Nanobody replacements against a Bacillota nucleotidyltransferase domain-containing protein

The target is a nucleotidyltransferase domain-containing protein from Bacillota.

Target sequence: MVRSFAEAAAVIRTTVMDKYPQVSRAFIFGSFADGVQTADSDLDVLIETRVAMGLSFLSLIQDIERAAGLVVDVITTRQALELESKFGYEITKKARIVYERAED

Starting nanobody, numbered sequentially along the chain: EVQLVESGGGLVQPGGSLRLSCAASGGTGRTLVMGWFRQAPGKEREFVAAIFVRGGSTAYADSVKGRFTISADNSKNTAYLQMNSLKPEDTAVYYCAKVDRGMRTDWGQGTLVTVSS

The predicted pose of the binder on its target:
Amino acid sequence: MVRSFAEAAAVIRTTVMDKYPQVSRAFIFGSFADGVQTADSDLDVLIETRVAMGLSFLSLIQDIERAAGLVVDVITTRQALELESKFGYEITKKARIVYERAED
Amino acid sequence: EVQLVESGGGLVQPGGSLRLSCAASGGTGRTLVMGWFRQAPGKEREFVAAIFVRGGSTAYADSVKGRFTISADNSKNTAYLQMNSLKPEDTAVYYCAKVDRGMRTDWGQGTLVTVSS
């Protein structure tokens, strides 16, 4: 079970790099990004995509959950901006990058 | 069909406390965020608090920070708003909101909170 930012970042990088070419960048937000995670914390992941994820979105969540051993929420940068517009969230400002795909 | 049922509203004196509940049922989308908004007479609806129901990330309006606490019980599809140190300016109808992964928002019918001597 992942317990640290570094462990979570490694799981996300490994999962995304080979299997999810749609993902251009990935970030952690929430308790893991703030350094206040507990044994009961879920992992919050923000992704930037080059193209729509479609059904791959569900498989990405499942792959990260399986590798991390805890509950994972994944949102896109578009969803984060909509949440910030509707609510008082500061997701994109506080998110910490853990993966960036090299340019082709 | 999504149904949101708020409870816990009422009349309270300044400095008092109330705990609001919002139970969600039905719907086809997985809940991403639950939150609270309020509308005072003659004013626009304003954001109060929100929480990611699985990850636990919260946001608060500046006017309630340090006084209100939002929480969620994902197993019961329920969000709670603990309101402490209540002021007359907190008087409003409080609405629960639920946002699913498709960014569709559902609203409750509201519960009245009156803070008055």
């Amino acid at each position: 079970m992942v317990r640290s930012f570094a462990e979570a970042a490694a799981v996300i990088r490994t999962t995304v790099m080979d299997k999810y070419p749609q993902v251009s960048r990935a970030f952690i937000f929430g308790s893991f990004a703030d350094g206040v995670q507990t044994a009961d914390s879920d992992l919050d992941v923000l992704i930037e995509t080059r193209v729509a994820m479609g059904l791959s979105f569900l498989s990405l969540i499942q792959d990260i959950e399986r590798a991390a051993g805890l509950v994972v929420d994944v949102i896109t940068t578009r969803q984060a901006l909509e949440l910030e517009s509707k609510f008082g969230y500061e997701i994109t400002k506080k998110a910490r990058i853990v993966y960036e795909r090299a340019e082709d | 069909e999504v149904q949101l049922v708020e409870s816990g509203g009422g009349l309270v004196q300044p400095g008092g406390s109330l705990r609001l509940s919002c139970a969600a049922s039905g719907g086809t989308g997985r809940t991403l965020v639950m939150g609270w908004f309020r509308q005072a007479p003659g004013k626009e609806r304003e954001f109060v608090a929100a929480i990611f129901v699985r990850g636990g990330s919260t946001a608060y309006a500046d006017s309630v920070k340090g006084r209100f606490t939002i929480s969620a019980d994902n197993s019961k599809n329920t969000a709670y708003l603990q309101m402490n140190s209540l002021k007359p300016e907190d008087t409003a109808v409080y609405y629960c909101a639920k946002v699913d992964r498709g960014m569709r928002t559902d609203w409750g019918q509201g519960t009245l909170v009156t803070v008055s001597s």

All structures and binding outcomes here are computed predictions, and none comes from an assay.

Step 1 is V99->K in the binder's CDR3. Under this variant, interaction with the target is predicted to be disfavoured. Valine packs against target F87; lysine keeps that contact and adds a salt bridge to target E82, but binder T105 loses its hydrogen bond to target K86. A positive charge may sit poorly beside this aromatic ring and nearby lysine. The starting design remains the template.

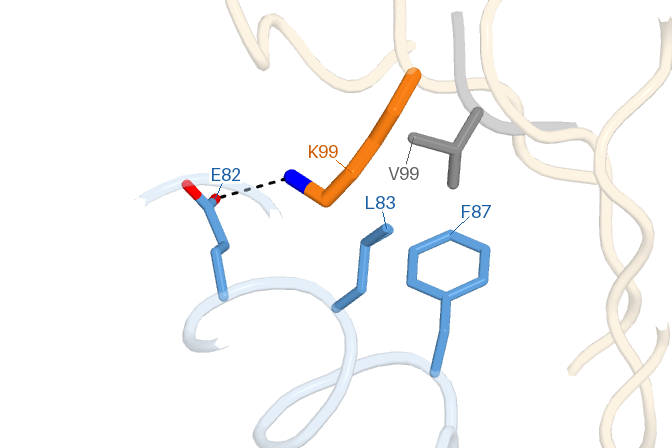
V99->K with target E82, L83 and F87; close-ups show the old side chain in gray, the new one in orange and target residues in blue. Only one of the repeated predictions is pictured each time, with dashes for its possible hydrogen bonds; the discussion ignores those that don't recur across predictions.

Step 2 pairs R54->I in CDR2 with V99->I: likely a far poorer binder than the template. No reliable pose emerges. Isoleucine cannot reproduce the salt bridge from binder R54 to target E65, which is a plausible cost, but the two replacements cannot be separated. Neither is kept.

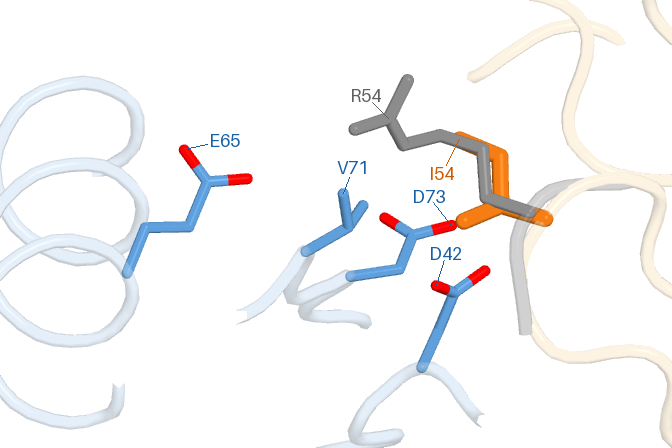
R54->I with target D42, E65, V71 and D73.

Step 3, F52->L in CDR2, leaves predicted binding about where it was. The phenylalanine lies against target F29, I75, L83, Y89 and I91. Leucine reaches only F29 and Y89, keeping the main-chain hydrogen bond to Y89, and binder L32 loses touch with target I75. A smaller hydrophobic residue seems adequate here despite the thinner packing. The template keeps F52.

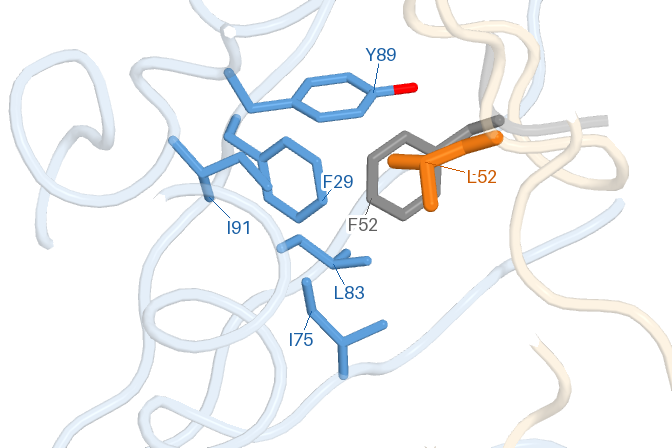
F52->L with target F29, I75, L83, Y89 and I91.

Step 4 is R101->S in CDR3, and the binder's modelled hold on the target is essentially unchanged. Serine gives up the arginine's packing on target F57 and its hydrogen bond to the backbone of target V74, while the main-chain bond to target Q79 survives. The long side chain apparently brings little net benefit. The template is unchanged.

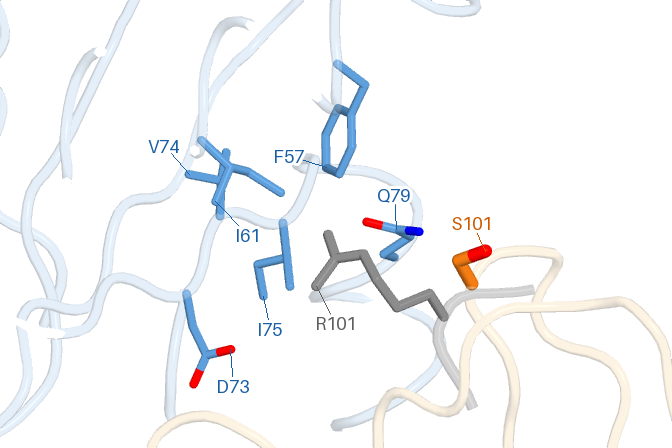
R101->S with target F57, D73, V74 and Q79.

Step 5 is T105->Y in CDR3. Predicted direction of binding: no real change. Threonine hydrogen-bonds to target K86, whereas tyrosine rests against K86 and F87. Trading a polar contact for ring packing appears to come out even, and T105 stays.

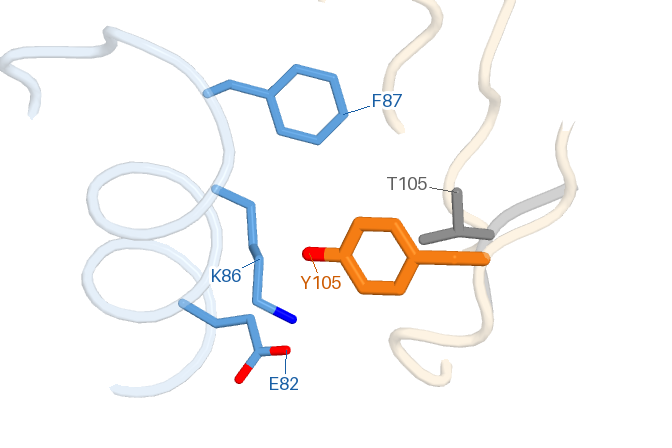
T105->Y with target E82, K86 and F87.

Step 6 is M103->F in CDR3, under which interaction with the target is expected to be disfavoured. Both side chains lie along the target helix at Q79, E82 and L83. With phenylalanine, however, the main-chain hydrogen bonds from binder 103 to target K86 and from binder R101 to target Q79 disappear. A rigid ring may shift the loop where flexible methionine can adapt. M103 stays.

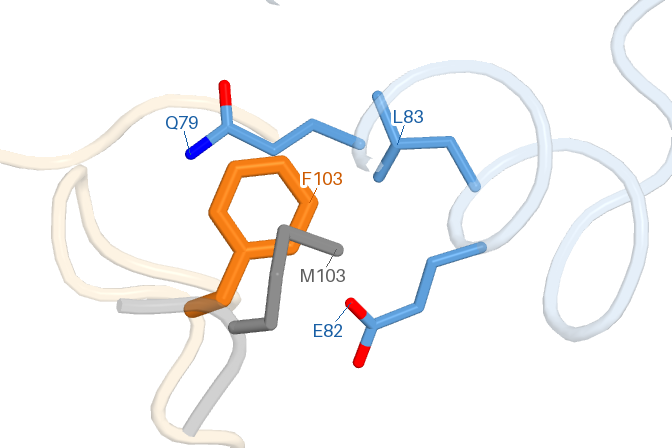
M103->F with target Q79, E82 and L83.

Step 7 combines G55->R and T58->L in CDR2: likely a much poorer binder than the template. The variant cannot be placed on the target with confidence. Binder G55 only grazes target D42, D44 and D73, and binder T58 only grazes target Y89. Arginine might seem suited to those acids, but the loop may need glycine's small size or backbone freedom. Either replacement could be responsible, and both are dropped.

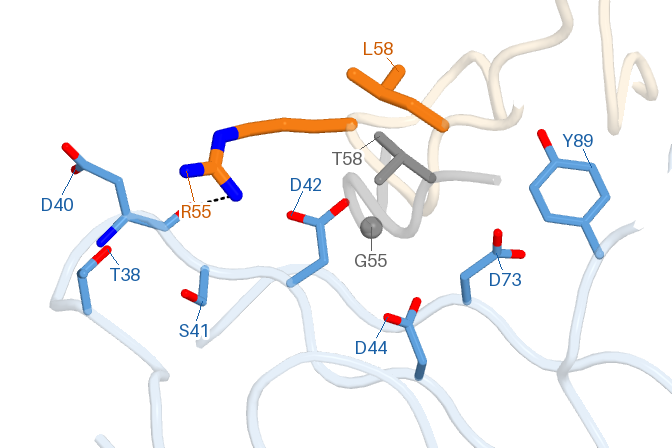
G55->R and T58->L with target D42, D44, D73 and Y89.

Step 8, R54->K with V99->M, greatly improves predicted binding. Lysine preserves the salt bridge to target E65, packs against target V71 instead of D73, and hydrogen-bonds to the backbone of target V72. Methionine extends valine's contact with target F87 to E82 and L83. Binder F37 also gains target K86 and binder T105 gains F87, while binder M103 loses L83.

Compared with the lysine of step 1, methionine offers similar reach without a charge, which probably suits the nonpolar L83 and F87 surface. The credit still belongs to the pair, and this variant becomes the template.

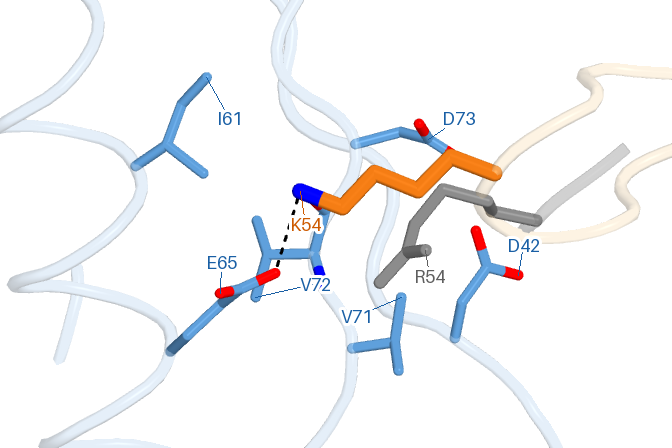
R54->K with target E65, V71, V72 and D73.

Step 9 is T58->P, and the binder's computed hold is about the same. Proline, like threonine, makes only glancing contact with target Y89, although binder K54 now also packs on target D73. Position 58 seems peripheral and able to accept a constrained backbone. The template keeps T58.

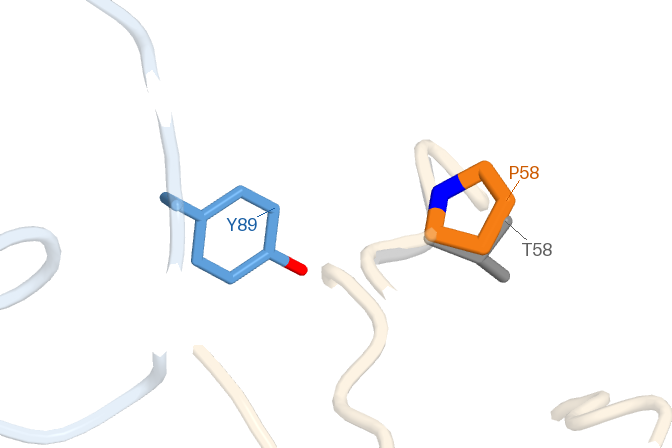
T58->P with target Y89.

Step 10 is S57->Y in CDR2. Predicted direction of binding: upward. In the template, serine hydrogen-bonds to target D42 and D44. Tyrosine gives up those bonds and spreads over target F29, G30, D44 and Y89, retaining the main-chain bond to Y89; binder K54 also gains contact with target D73. Covering these loop residues with a broad ring appears to be worth more than serine's polar contacts. Y57 enters the template.

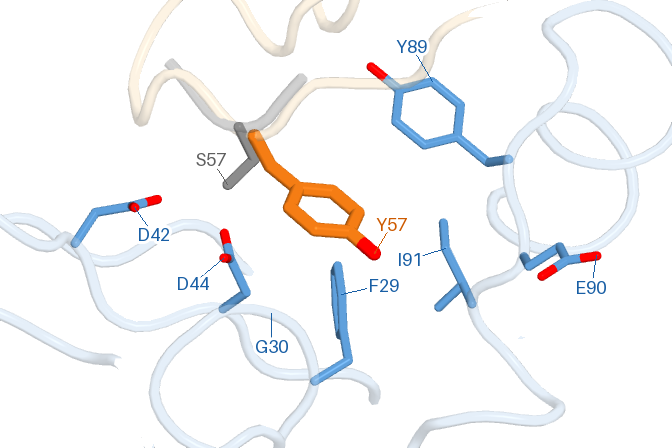
S57->Y with target F29, G30, D42, D44 and Y89.

Step 11 joins F52->L and G55->L, and interaction with the target is predicted to be disfavoured. Binder L52 retains target L83 and Y89 but loses F29, D73 and I75. Binder L55 presses on target D44 and D73, and glycine's main-chain hydrogen bond to D73 is gone. Binder L32, K54 and Y57 lose target I75, V71 and D44, respectively. Since F52->L alone was neutral on an earlier template, suspicion leans toward a greasy side chain among the acids at 55, though this is not isolated. Neither is kept.

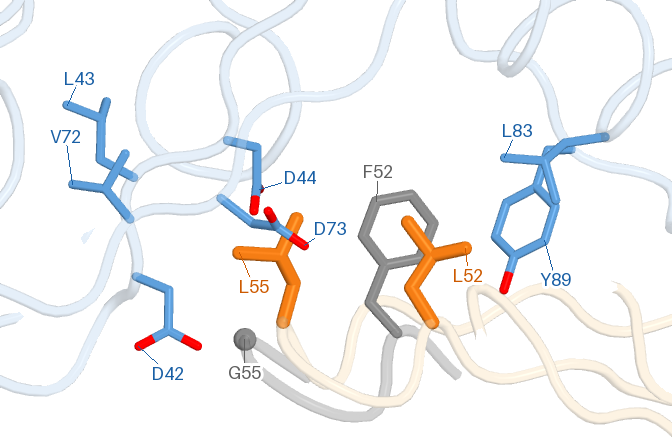
F52->L and G55->L with target D44, D73, L83 and Y89.

Step 12 pairs M103->Y with T105->M: likely a poorer binder than the template. Tyrosine touches the same target residues as M103 now does, R78, Q79 and E82. Methionine at 105 packs on target K86 and F87 but cannot make threonine's hydrogen bond to K86, and binder F37 loses K86 as well. The result echoes the ring at 103 in step 6, but either replacement may contribute. The template stands.

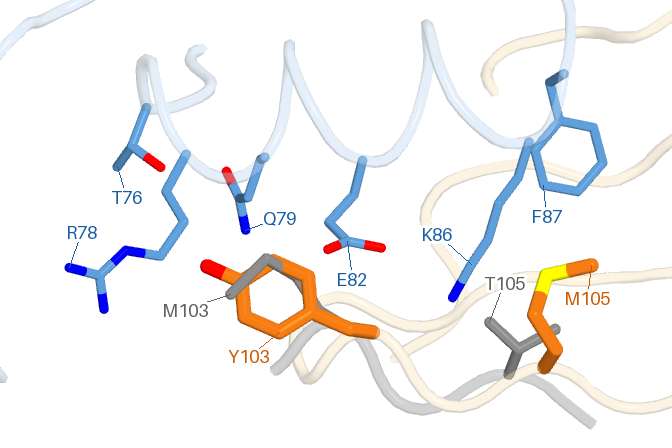
M103->Y and T105->M with target R78, Q79, E82, K86 and F87.

Step 13, R101->E, improves predicted binding. In this template the arginine forms a salt bridge with target D73 and a hydrogen bond to the backbone of target V74. Glutamate loses both and keeps only the main-chain bond to target Q79, so the contacts do not explain the gain. As with serine in step 4, the arginine appears dispensable. E101 joins the template.

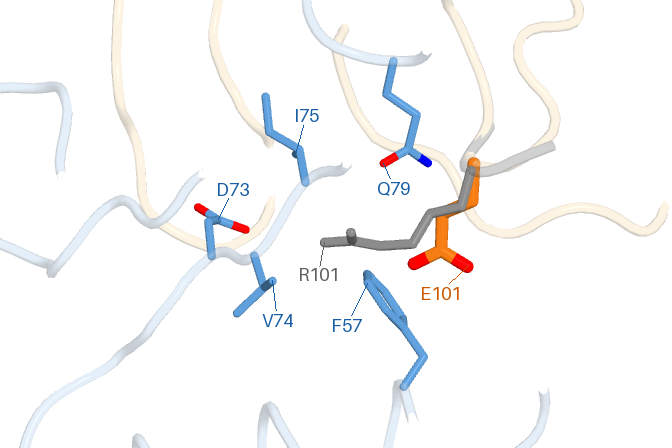
R101->E with target D73, V74 and Q79.

Step 14 is F52->Y with Y57->F, and the binder's modelled hold is much weaker. Binder Y52 packs only on target D73, losing F29, I75, L83 and Y89, while binder F57 keeps target Y89 but loses F29, G30 and D44. Both retain their main-chain bonds to Y89, but binder A50 loses its own, and binder M103 leaves target R78. A hydroxyl may be unwelcome in the nonpolar site around 52, useful near the acid beside 57, or both. The pair is discarded.

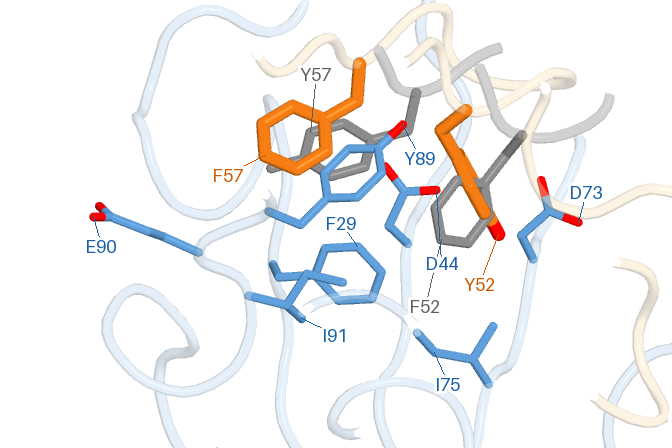
F52->Y and Y57->F with target F29, D44, D73, I75 and Y89.

Step 15 is Y57->G. Predicted direction of binding: downward. The main-chain hydrogen bond to target Y89 persists, but the packing on target F29, G30, D44 and Y89 goes with the ring. Together with step 10, this suggests that the tyrosine side chain itself contributes. Y57 stays.

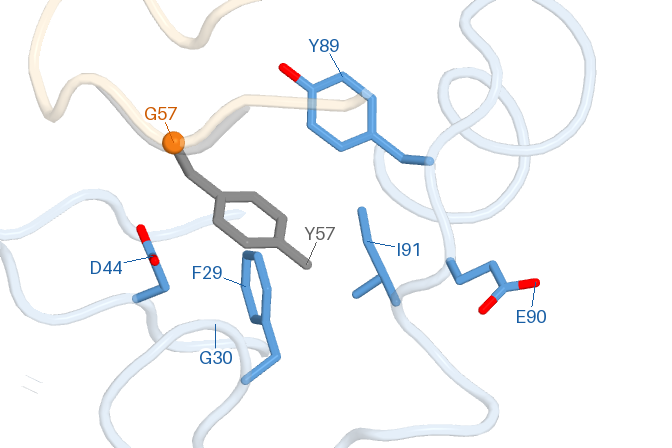
Y57->G with target F29, G30, D44 and Y89.

Step 16 combines L32->M in CDR1 with M99->K, and interaction is expected to be strongly disfavoured. There is no dependable pose to inspect. In the template, binder L32 sits on target I75 and binder M99 on target E82, L83 and F87. Lysine at 99 also fared poorly in step 1, so its charge is a reasonable suspect, but L32->M may share the blame. Neither is carried forward.

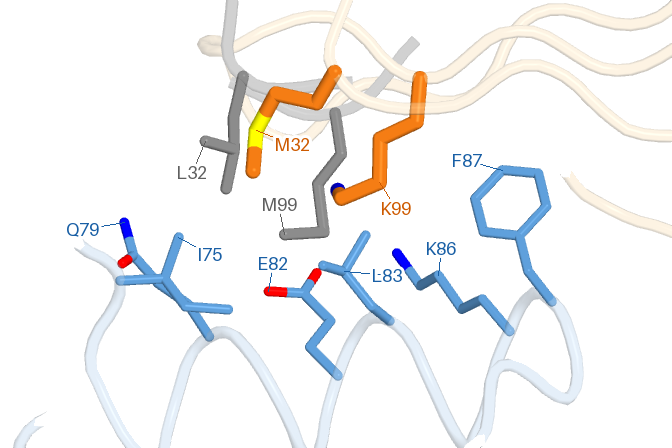
L32->M and M99->K with target I75, E82, L83 and F87.

Step 17 pairs L32->M with F52->Y: likely a far poorer binder than the template. The model again settles on no clear pose. Both original side chains touch target I75, so changing them together may disrupt a shared hydrophobic patch. Each replacement has appeared in another strongly unfavourable pair, but neither has been tried alone. The template is retained.

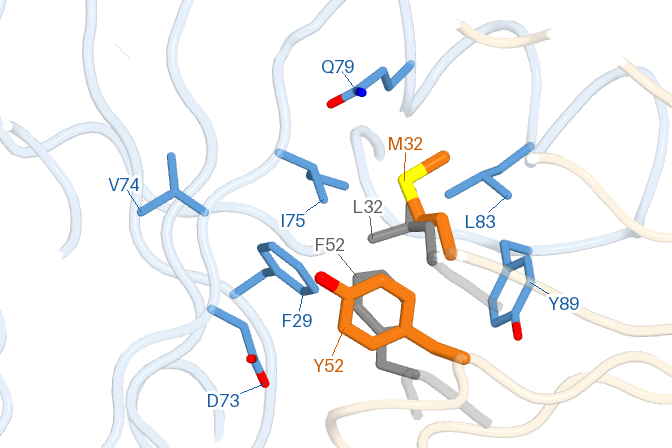
L32->M and F52->Y with target F29, D73, I75, L83 and Y89.

Step 18, G55->L with K98->L in CDR3, severely impairs predicted binding. The variant has no trustworthy placement. Binder G55 bonds through its main chain to target D73, whereas binder K98 only brushes target F87. Crowding at 55 would fit steps 7 and 11, though losing K98 could also alter the shape of CDR3. Both are dropped.

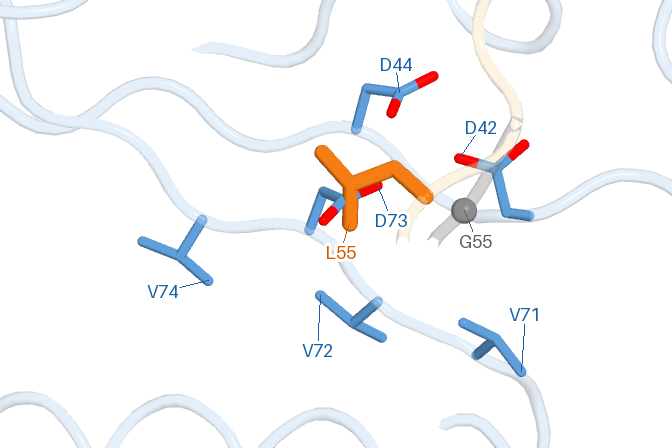
G55->L, with the variant laid onto the earlier design's pose, beside target D42, D44 and D73.

The best design overall is the template from step 13, carrying R54->K, S57->Y, V99->M and R101->E. It is predicted to bind far better than the start, and its modelled interface is confident.

Final sequence: EVQLVESGGGLVQPGGSLRLSCAASGGTGRTLVMGWFRQAPGKEREFVAAIFVKGGYTAYADSVKGRFTISADNSKNTAYLQMNSLKPEDTAVYYCAKMDEGMRTDWGQGTLVTVSS

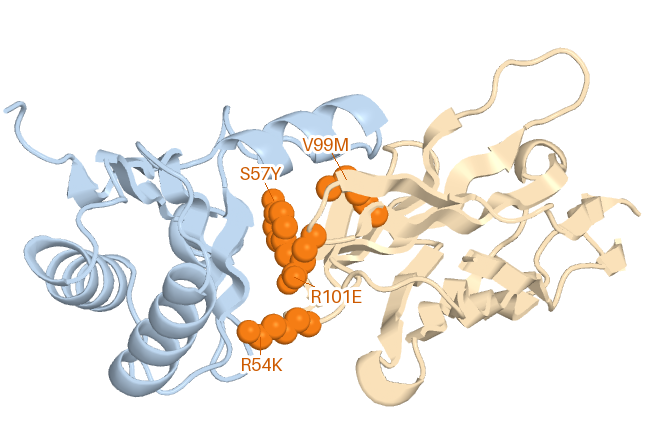
The whole final complex, with the target in pale blue, the binder in pale orange and side chains that differ from the start as orange spheres.

The predictions favour a binder that covers target L83, F87 and Y89 with nonpolar side chains. Binder V33, A50, F52 and M99 do much of this, helped by framework F37 and F47 on F87, while the main chain at binder 50, 51, 52 and 57 hydrogen-bonds to Y89. Position 52 suits phenylalanine and tolerated leucine as a lone replacement. Position 57 favours tyrosine, whose ring reaches target F29, G30 and D44. Methionine at 99 and lysine at 54, the latter facing target E65, are favoured as a pair.

Along the target helix from R78 to E82, flexible methionine is preferred at binder 103. Position 101 does better with glutamate than arginine, for reasons the contacts leave open, and positions 58 and 105 show some tolerance.

The predictions argue against lysine at 99, phenylalanine at 103 and glycine at 57. With less certainty, because the evidence comes from paired replacements, they also discourage bulk in place of G55, tyrosine at 52 or 103, methionine at 32 and loss of the positive charge at 54. A new salt bridge alone is no assurance of better predicted binding to this target.